# A minibinder for an archaeal oxidoreductase domain

The target was an archaeal pyruvate/ketoisovalerate oxidoreductase catalytic domain-containing protein.

Target sequence: MIQIRIGGWAGQGVILAGTILAETFSRVLKKNVVMTRSYTAAVRSGITTSDIIVDDDEIYDLIITRPNVMIFMYQKTLDRYIDLAKKSDFVIVDSSLIKNIPEEIKNVYRIDASRIASEISSPRIANMVLLGYYSRVTGHLGLRDLEESIRNTVSKRFVEEDIRAITAGYSFSPQ

Starting minibinder, 78 residues: ELVTQEIIVYAPNGRITAILPIEFVDKGDGKAVVIPATLTLIDEDGNKTVEKFKAKHRVDAKSLQQYLKLFNADEDDN

Computed backbone of the complex, before any changes:
């Protein structure tokens, strides 16, 4: 079982990133998937999450309990979920946006995703850079699997831009 | 604060089979309080069936899948 939480704020494409993961695991990789997304986003904290549960078997626990993977795009989201992040196998962080990471979080994978996204086209595609990096660091799914889902899910005018973003994230070598 | 979310269930072929709106209190012990007004079931042809609850239910996160099975067990009226 894989449990993923993507944390950001509204407008960072948190729901789209979660949708791409759900489509990739279910349609391309033939897994059982449960996704939780915001129905209406009137949250005072400004925090938005997208949760993905993946299993080969039927999923009985429909709400995420202990994420193996956390992907953070917003400092307030990391601050809110520190206790979960300390127990996660992979904590992936947009280092362009998140500056304060407690030392208790051991499994941190940093990528300046918003900077990379801006060099491609705009910071809007930082979510796709992070999905590419997720693929690289975890191996839970492949770059080609993400590409297939993007072609089937994203508006045609944005497909090539998003594919460039996942490729850049996948190819990122931290210094 | 009350947070509204949707749970979306995917079959291994990528088909969305169910959509369940949930409400939960983000404070307290962290347990989900599901107040489902409706459940949307989606068949292989994309046809939607909307099931309505007589009353809102409180369910924990571990029981939601079993809870969905209860909607298909309306046979007790026989």
């Amino acid at each position: 079982m894989i449990q993923i939480r993507i944390g950001g704020w509204a407008g960072q494409g948190v729901i789209l990133a979660g949708t791409i993961l759900a489509e990739t695991f279910s349609r391309v990789l033939k897994k059982n998937v449960v996704m939780t997304r915001s129905y209406t986003a009137a949250v005072r904290s400004g925090i938005t999450t997208s949760d993905i549960i993946v299993d080969d078997d039927e999923i009985y626990d429909l709400i995420i309990t202990r994420p193996n993977v956390m992907i953070f795009m917003y400092q307030k989201t990391l601050d809110r979920y520190i206790d979960l992040a300390k127990k996660s196998d992979f904590v992936i962080v947009d280092s362009s946006l998140i500056k304060n990471i407690p030392e208790e979080i051991k499994n941190v994978y940093r990528i300046d995703a918003s900077r990379i996204a801006s060099e491609i086209s705009s910071p809007r595609i930082a979510n796709m850079v992070l999905l590419g990096y997720y693929s690289r660091v975890t191996g839970h799914l492949g770059l080609r699997d993400l590409e297939e889902s993007i072609r089937n899910t994203v508006s045609k005018r944005f497909v090539e831009e998003d594919i460039r973003a996942i490729t850049a994230g996948y190819s990122f070598s931290p210094q | 604060e009350l947070v509204t979310q949707e749970i979306i269930v995917y079959a291994p072929n990528g088909r969305i089979t169910a959509i369940l709106p949930i409400e939960f209190v983000d404070k307290g012990d962290g347990k989900a309080v599901v107040i489902p007004a409706t459940l949307t079931l989606i068949d292989e042809d994309g046809n939607k069936t909307v099931e309505k609850f007589k009353a809102k239910h409180r369910v924990d996160a571990k029981s939601l899948q079993q809870y969905l099975k209860l909607f298909n067990a309306d046979e007790d009226d026989n």

In the starting model, the binder's first strand paired with a target strand, binder Thr4, Glu6, Ile8 and Tyr10 making backbone hydrogen bonds to target Tyr39, Arg37, Met35 and Val33. The following binder loop met target Arg27 and Lys30 to Asn32, while target Leu62 and Ile63 offered a hydrophobic patch alongside.

All structures and binding effects here were computed, and would take experiments to confirm. Each round made swaps in the parent, the best design up to that point.

## Round 1: Q5E

Relative to the parent, Q5E left the predicted association about the same. Binder Gln5 had rested against target Thr36 and Ser38, whereas glutamate only grazed Arg37 and Ser38. New contacts, from binder Val34 to target Leu62 and Ile63 and from binder Ala61 to target Tyr60, may have compensated. The swap was not kept.

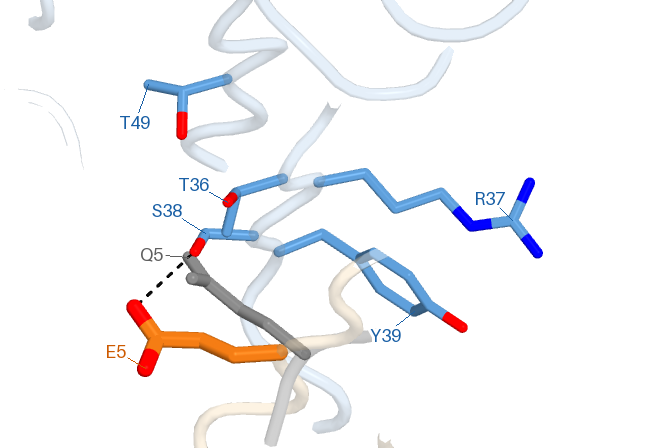
Q5E near target Thr36 to Tyr39, with the old side chain gray, the new one orange and target residues blue. Dashes in these pictures mark polar contacts in a single prediction; only those that persist from model to model count as bonds in the text.

## Round 2: A11S+P12Y+L64F

With A11S+P12Y+L64F swapped in, the design ended up a far weaker predicted binder and was dropped. In the parent, Ala11 had skimmed target Ser26 and Lys31, Pro12 had nestled against target Lys30 to Asn32, and Leu64 had touched target Ile63. The variant could not be placed reliably, and no single swap could be blamed.

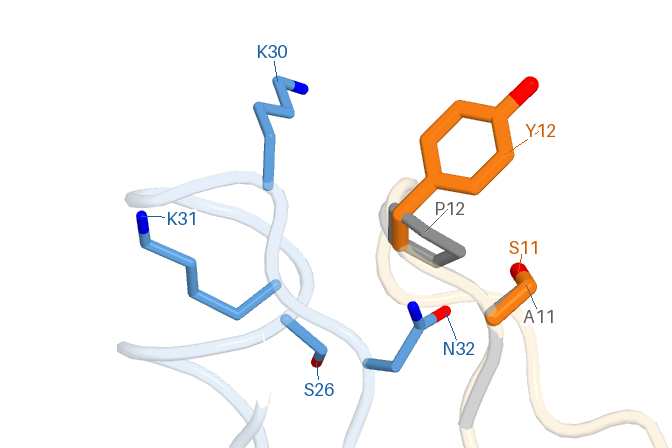
P12Y and A11S with target Ser26, Lys30, Lys31 and Asn32.

## Round 3: E6R+A11I+D26E

Once E6R+A11I+D26E was made, the modelled interaction was severely undermined, so the parent stayed. Binder Glu6 had formed a salt bridge with target Arg37, while binder Ala11 was marginal and Asp26 had no lasting contact. Facing one arginine with another plausibly caused repulsion, but the swap was not isolated and no dependable pose emerged.

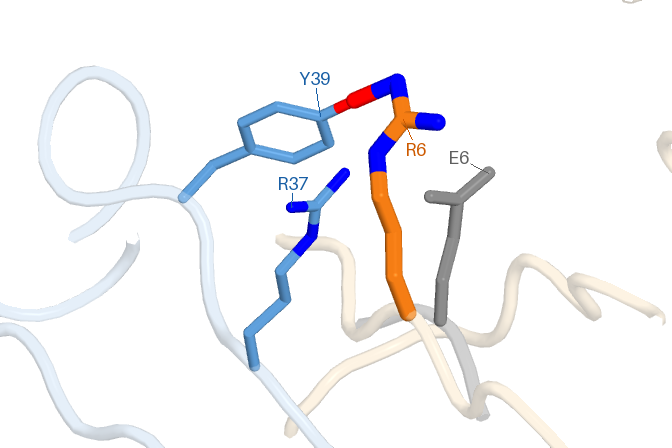
E6R with target Arg37 and Tyr39.

## Round 4: Q5W+I8V+A11H

The Q5W+I8V+A11H variant versus the parent: they were predicted to bind about equally. Binder Trp5 still covered target Thr36 and Ser38, hydrogen-bonded to Ser38 and reached Ile63, which binder Ile7 released. Binder Val8 kept its backbone bond to target Met35 but no longer reached Arg37, and binder His11 remained peripheral. Gains and losses perhaps cancelled; nothing was carried forward.

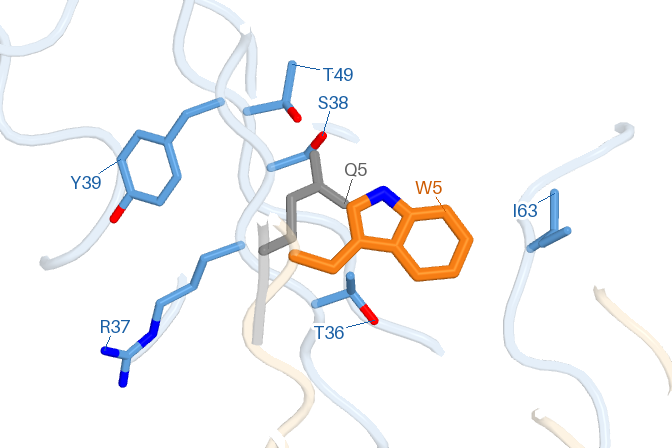
Q5W with target Thr36 to Tyr39 and Ile63.

## Round 5: V9R

With V9R, computed binding held roughly steady, and the parent was retained. Binder position 9 traded hydrophobic contact with target Val34 for a salt bridge to Glu58, apparently an even exchange. Binder Leu68 picked up target Leu62, while binder Ile7 lost target Ile63.

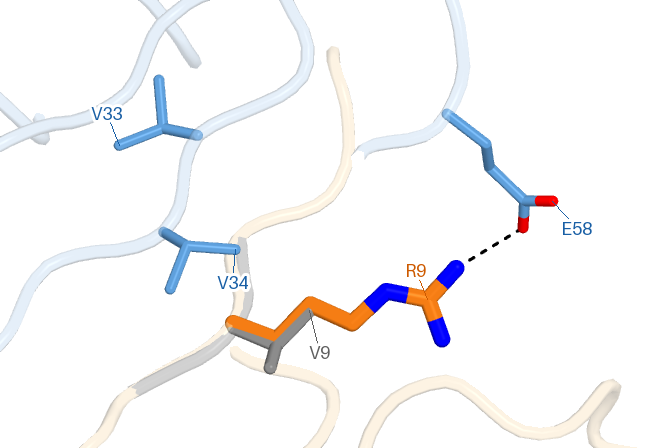
V9R with target Val33, Val34 and Glu58.

## Round 6: L64G

Relative to the parent, L64G greatly strengthened the predicted association. Binder Leu64 had leaned on target Ile63, whereas glycine merely brushed Tyr81. The pose shifted, and binder Glu1 gained contact with target Ala42 and a hydrogen bond to Ser45. Removing the side chain, or freeing the backbone, may have let the whole binder seat better. This variant became the parent.

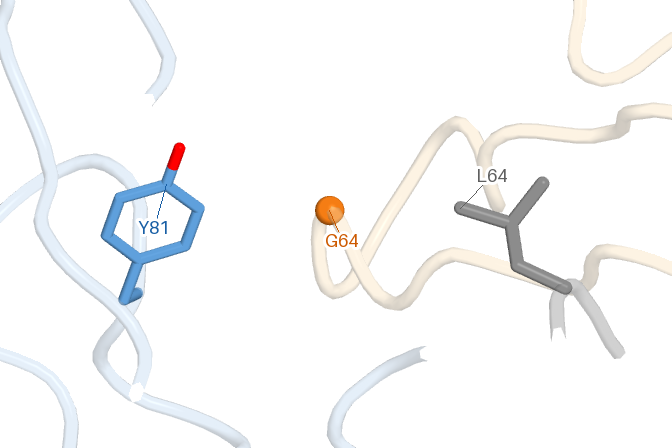
L64G near target Tyr81, with the old binder laid onto the new pose.

## Round 7: I8Y+V9Y+N13Y

Swapping in I8Y+V9Y+N13Y gave a much weaker predicted binder, which was discarded. Binder Tyr8 preserved the contacts with target Met35 and Arg37. Binder Tyr9 kept target Val34 and added packing and hydrogen bonds at Asn32 and Ile59, while binder Tyr13 met target Lys30. The binder's fifth strand also gained contacts, but its Glu1 lost target Ala42 and Ser45. The mostly richer contacts did not explain so large a decline.

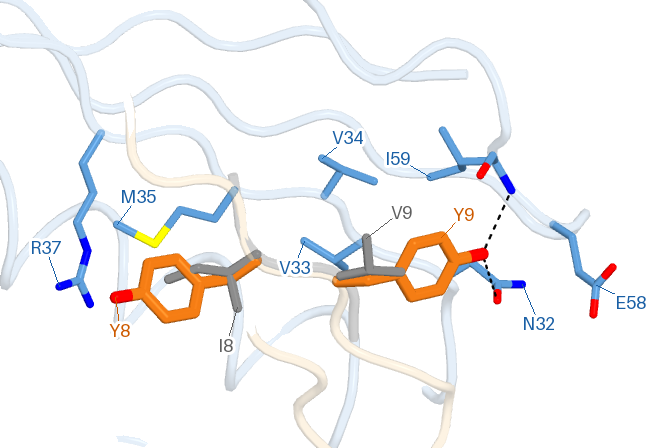
V9Y and I8Y with target Asn32 to Met35, Arg37 and Ile59.

## Round 8: N72D

Once N72D was made, the computed interaction was essentially preserved, and the swap was set aside. Neither side chain at binder position 72 engaged the target consistently. Elsewhere, binder Lys62 reached target Asp83 and binder Ile8 slipped off target Arg37.

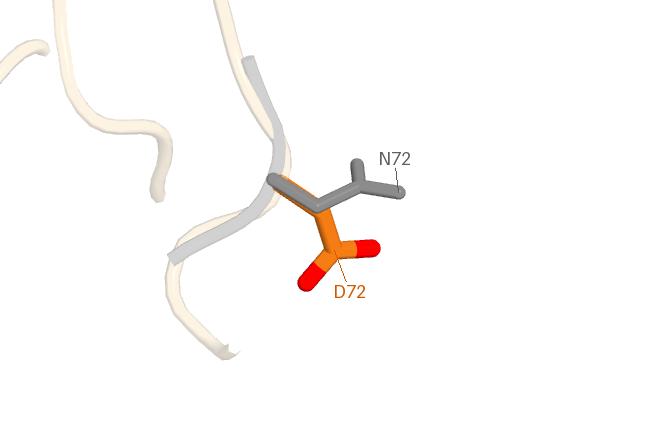
N72D, with no target residue near enough to draw.

## Round 9: Q5A

The Q5A variant versus the parent: the variant was expected to bind far more weakly, so glutamine stayed. In this parent, Gln5 lay against target Thr36 and Ser38 and hydrogen-bonded to Ser38; alanine kept only the packing against Ser38. Reach and hydrogen bonding probably mattered in this pose. Glutamate had been tolerated despite scant contact, but in the starting design, where glutamine lacked that bond.

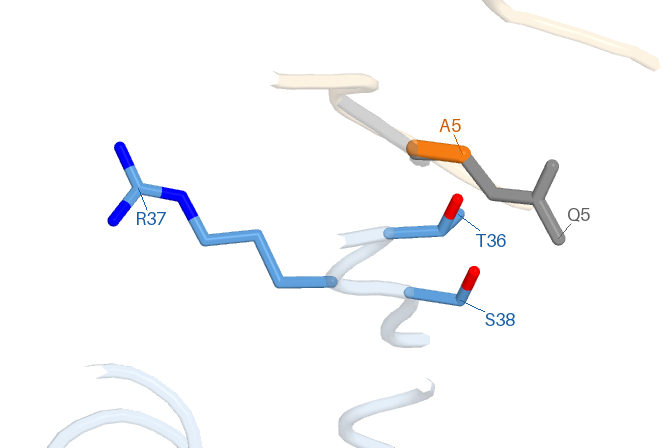
Q5A with target Thr36, Arg37 and Ser38.

## Round 10: I8W

With I8W, predicted binding deteriorated sharply, and the swap was rejected. Binder Trp8 retained the backbone bond to target Met35 and contact with Arg37, yet binder Glu1 lost target Ala42 and Ser45, as in the variant containing Tyr8. A bulky ring here may have disturbed the strand's far end.

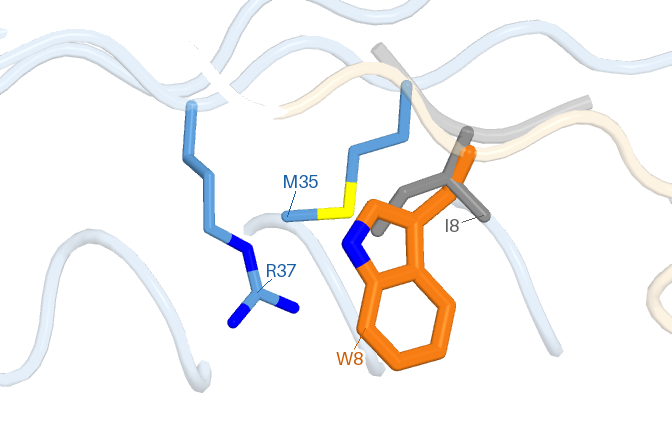
I8W with target Met35 and Arg37.

## Round 11: V9R

Relative to the parent, which now carried Gly64, V9R strengthened the modelled association and was adopted. Binder Arg9 gave up target Val34 and this time hydrogen-bonded to the backbone of Ile59. Binder Lys62 gained a salt bridge to target Asp83 and binder Leu68 met target Leu62, although binder Ile8 left target Arg37. The contrast with round 5 suggested that the swap's value depended on the pose.

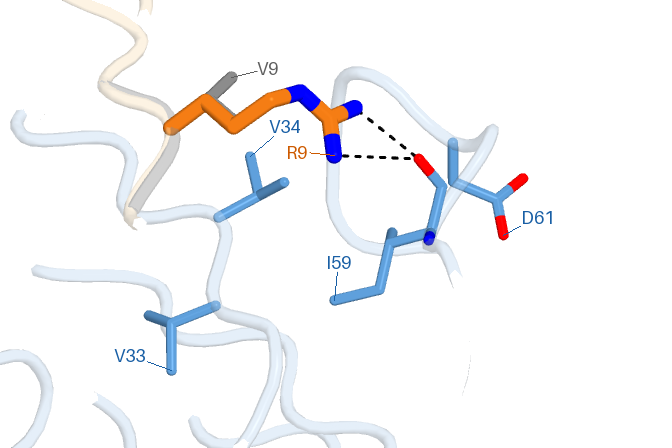
V9R with target Val33, Val34, Ile59 and Asp61.

## Round 12: V34I+H57V+N72D

With V34I+H57V+N72D swapped in, the design ended up a stronger predicted binder and became the parent. None of these binder positions touched the target steadily, before or after. Binder Gln65 gained contact with target Leu84 and lost a hydrogen bond to the Thr65 backbone. An indirect effect through the binder's fold was possible, since isoleucine and valine suit strands. N72D alone had been neutral earlier, but no one swap could be credited.

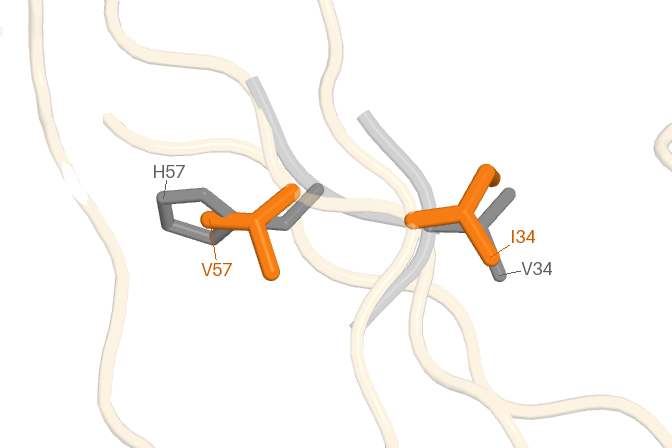
V34I and H57V, with no target residue within drawing range.

## Round 13: R9P+Y10F+A61S

Once R9P+Y10F+A61S was made, the predicted interaction was badly undermined, and the parent stood. Binder Arg9 had bonded to target Ile59, binder Tyr10 had lain against target Ala22, Ser26 and Val33, and the binder's Ala61 backbone had bonded to target Arg80. Proline lacks an amide hydrogen and could have distorted the pairing strand, though with combined swaps and no trustworthy pose this remained a guess.

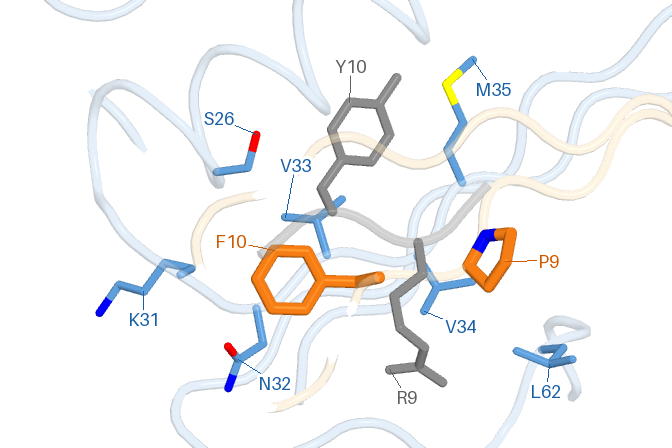
Y10F and R9P with target Ser26, Lys31 to Met35 and Leu62.

## Round 14: P12Y+A61E+Q66V

The P12Y+A61E+Q66V variant versus the parent: the variant bound far more weakly in the model and was dropped. In the parent, Pro12, Ala61 and Gln66 had met target Lys30 to Asn32, Arg80 and Ile63, respectively. Both variants containing P12Y lacked a credible pose, which cast suspicion on losing the loop's rigid proline without isolating it.

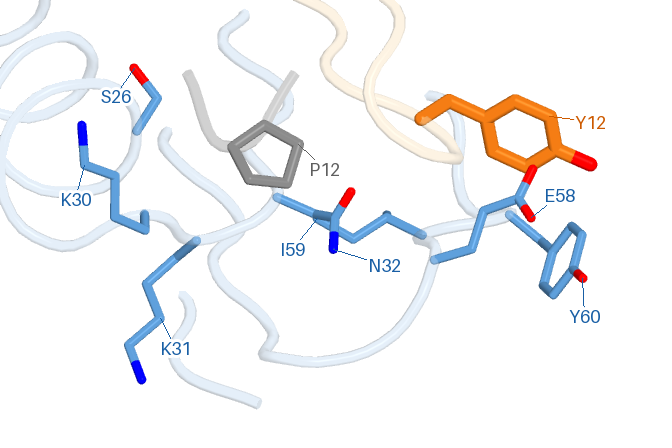
P12Y laid onto the earlier design's pose, with target Ser26, Lys30 to Asn32 and Glu58 to Tyr60.

## Round 15: L2D

With L2D, expected binding held about level, so leucine stayed. Binder position 2 bonded to target Ala41 backbone to backbone in both designs, which probably explained its tolerance of such a different side chain.

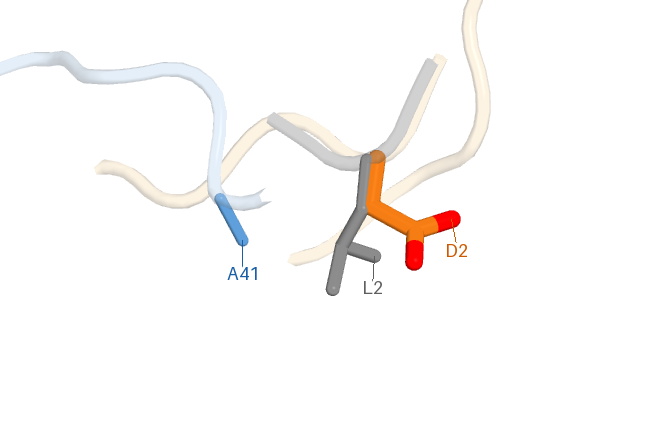
L2D with target Ala41.

## Round 16: R9V

Relative to the parent, R9V did not appreciably alter the computed association, and arginine remained. Binder Val9 regained target Val34 in place of the bond to Ile59. Binder Leu2 settled against target Ala41, while binder Gln65 lost target Leu84. Arginine's earlier advantage again appeared to depend on context.

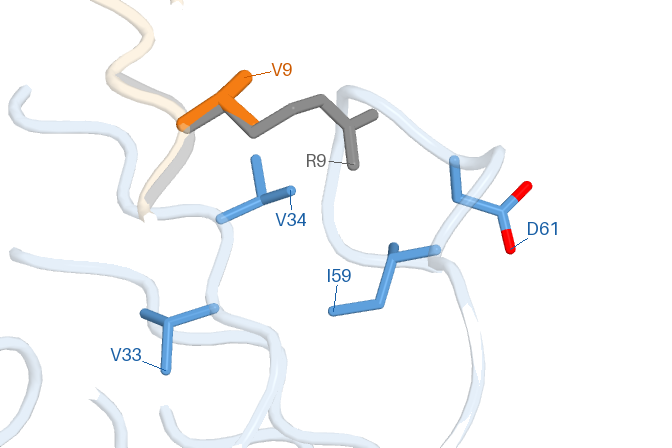
R9V with target Val33, Val34, Ile59 and Asp61.

## Round 17: K62L

Swapping in K62L left a far weaker predicted binder, which was not kept. Binder Lys62 had made a salt bridge to target Asp83 and a backbone hydrogen bond to Arg80; leucine held neither. Binder Gln5 lost target Thr36 and Ser38, and binder Ile7 also left Thr36, despite new contacts from binder residues 10 to 12 with target Glu23 and Arg27. The lysine probably helped anchor the whole pose.

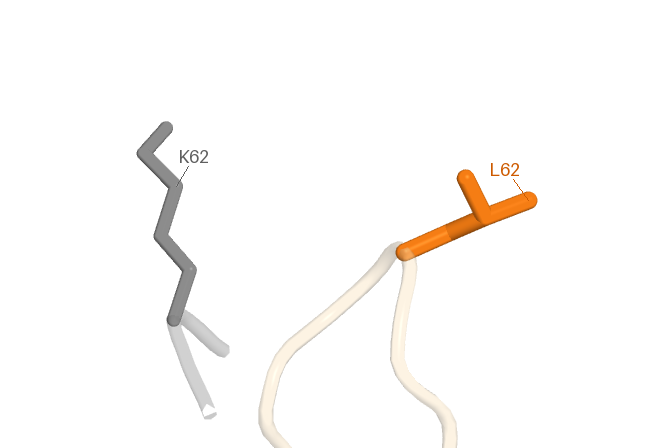
K62L, with the old binder laid onto the new pose and no target residue close enough to draw.

## The final design

The best design came from round 12. It carried V9R+V34I+H57V+L64G+N72D and was predicted to bind far better than the start, with a confidently modelled interface.

Final sequence: ELVTQEIIRYAPNGRITAILPIEFVDKGDGKAVIIPATLTLIDEDGNKTVEKFKAKVRVDAKSGQQYLKLFDADEDDN

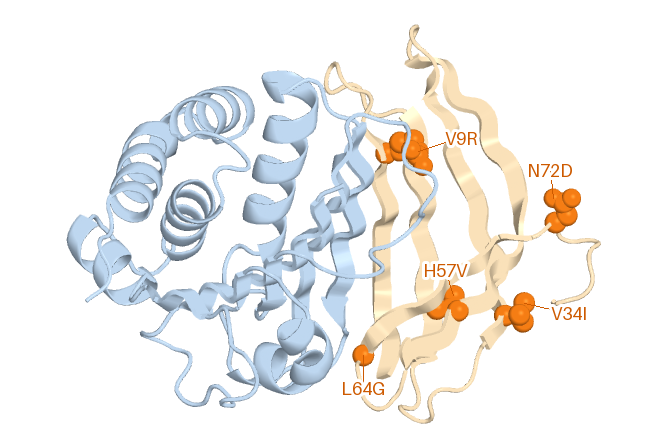
The final complex, target pale blue and binder pale orange, with side chains that differ from the start as orange spheres.

## What this target wants

The predictions favored a binder strand pairing with target Val33 to Ala41 through the backbones of positions 2, 4, 6, 8 and 10. Along it, they favored a long hydrogen-bonding side chain at 5 for target Ser38 and a modest aliphatic one at 8. The best design also kept an acid at 6 for target Arg37, a hydrophobe at 7 for Thr36 and Ile63, tyrosine at 10 and proline at 12, though none was tested alone. Position 9 accepted arginine or valine.

Beyond that strand, the models favored glycine at binder position 64 and lysine at 62 facing target Asp83, with binder Gln66, Leu68 and Leu70 covering target Leu62 and Ile63. They disfavored alanine at 5, tryptophan at 8 and leucine at 62. Combined swaps argued less certainly against arginine at 6, proline at 9 and tyrosine at 8 or 12.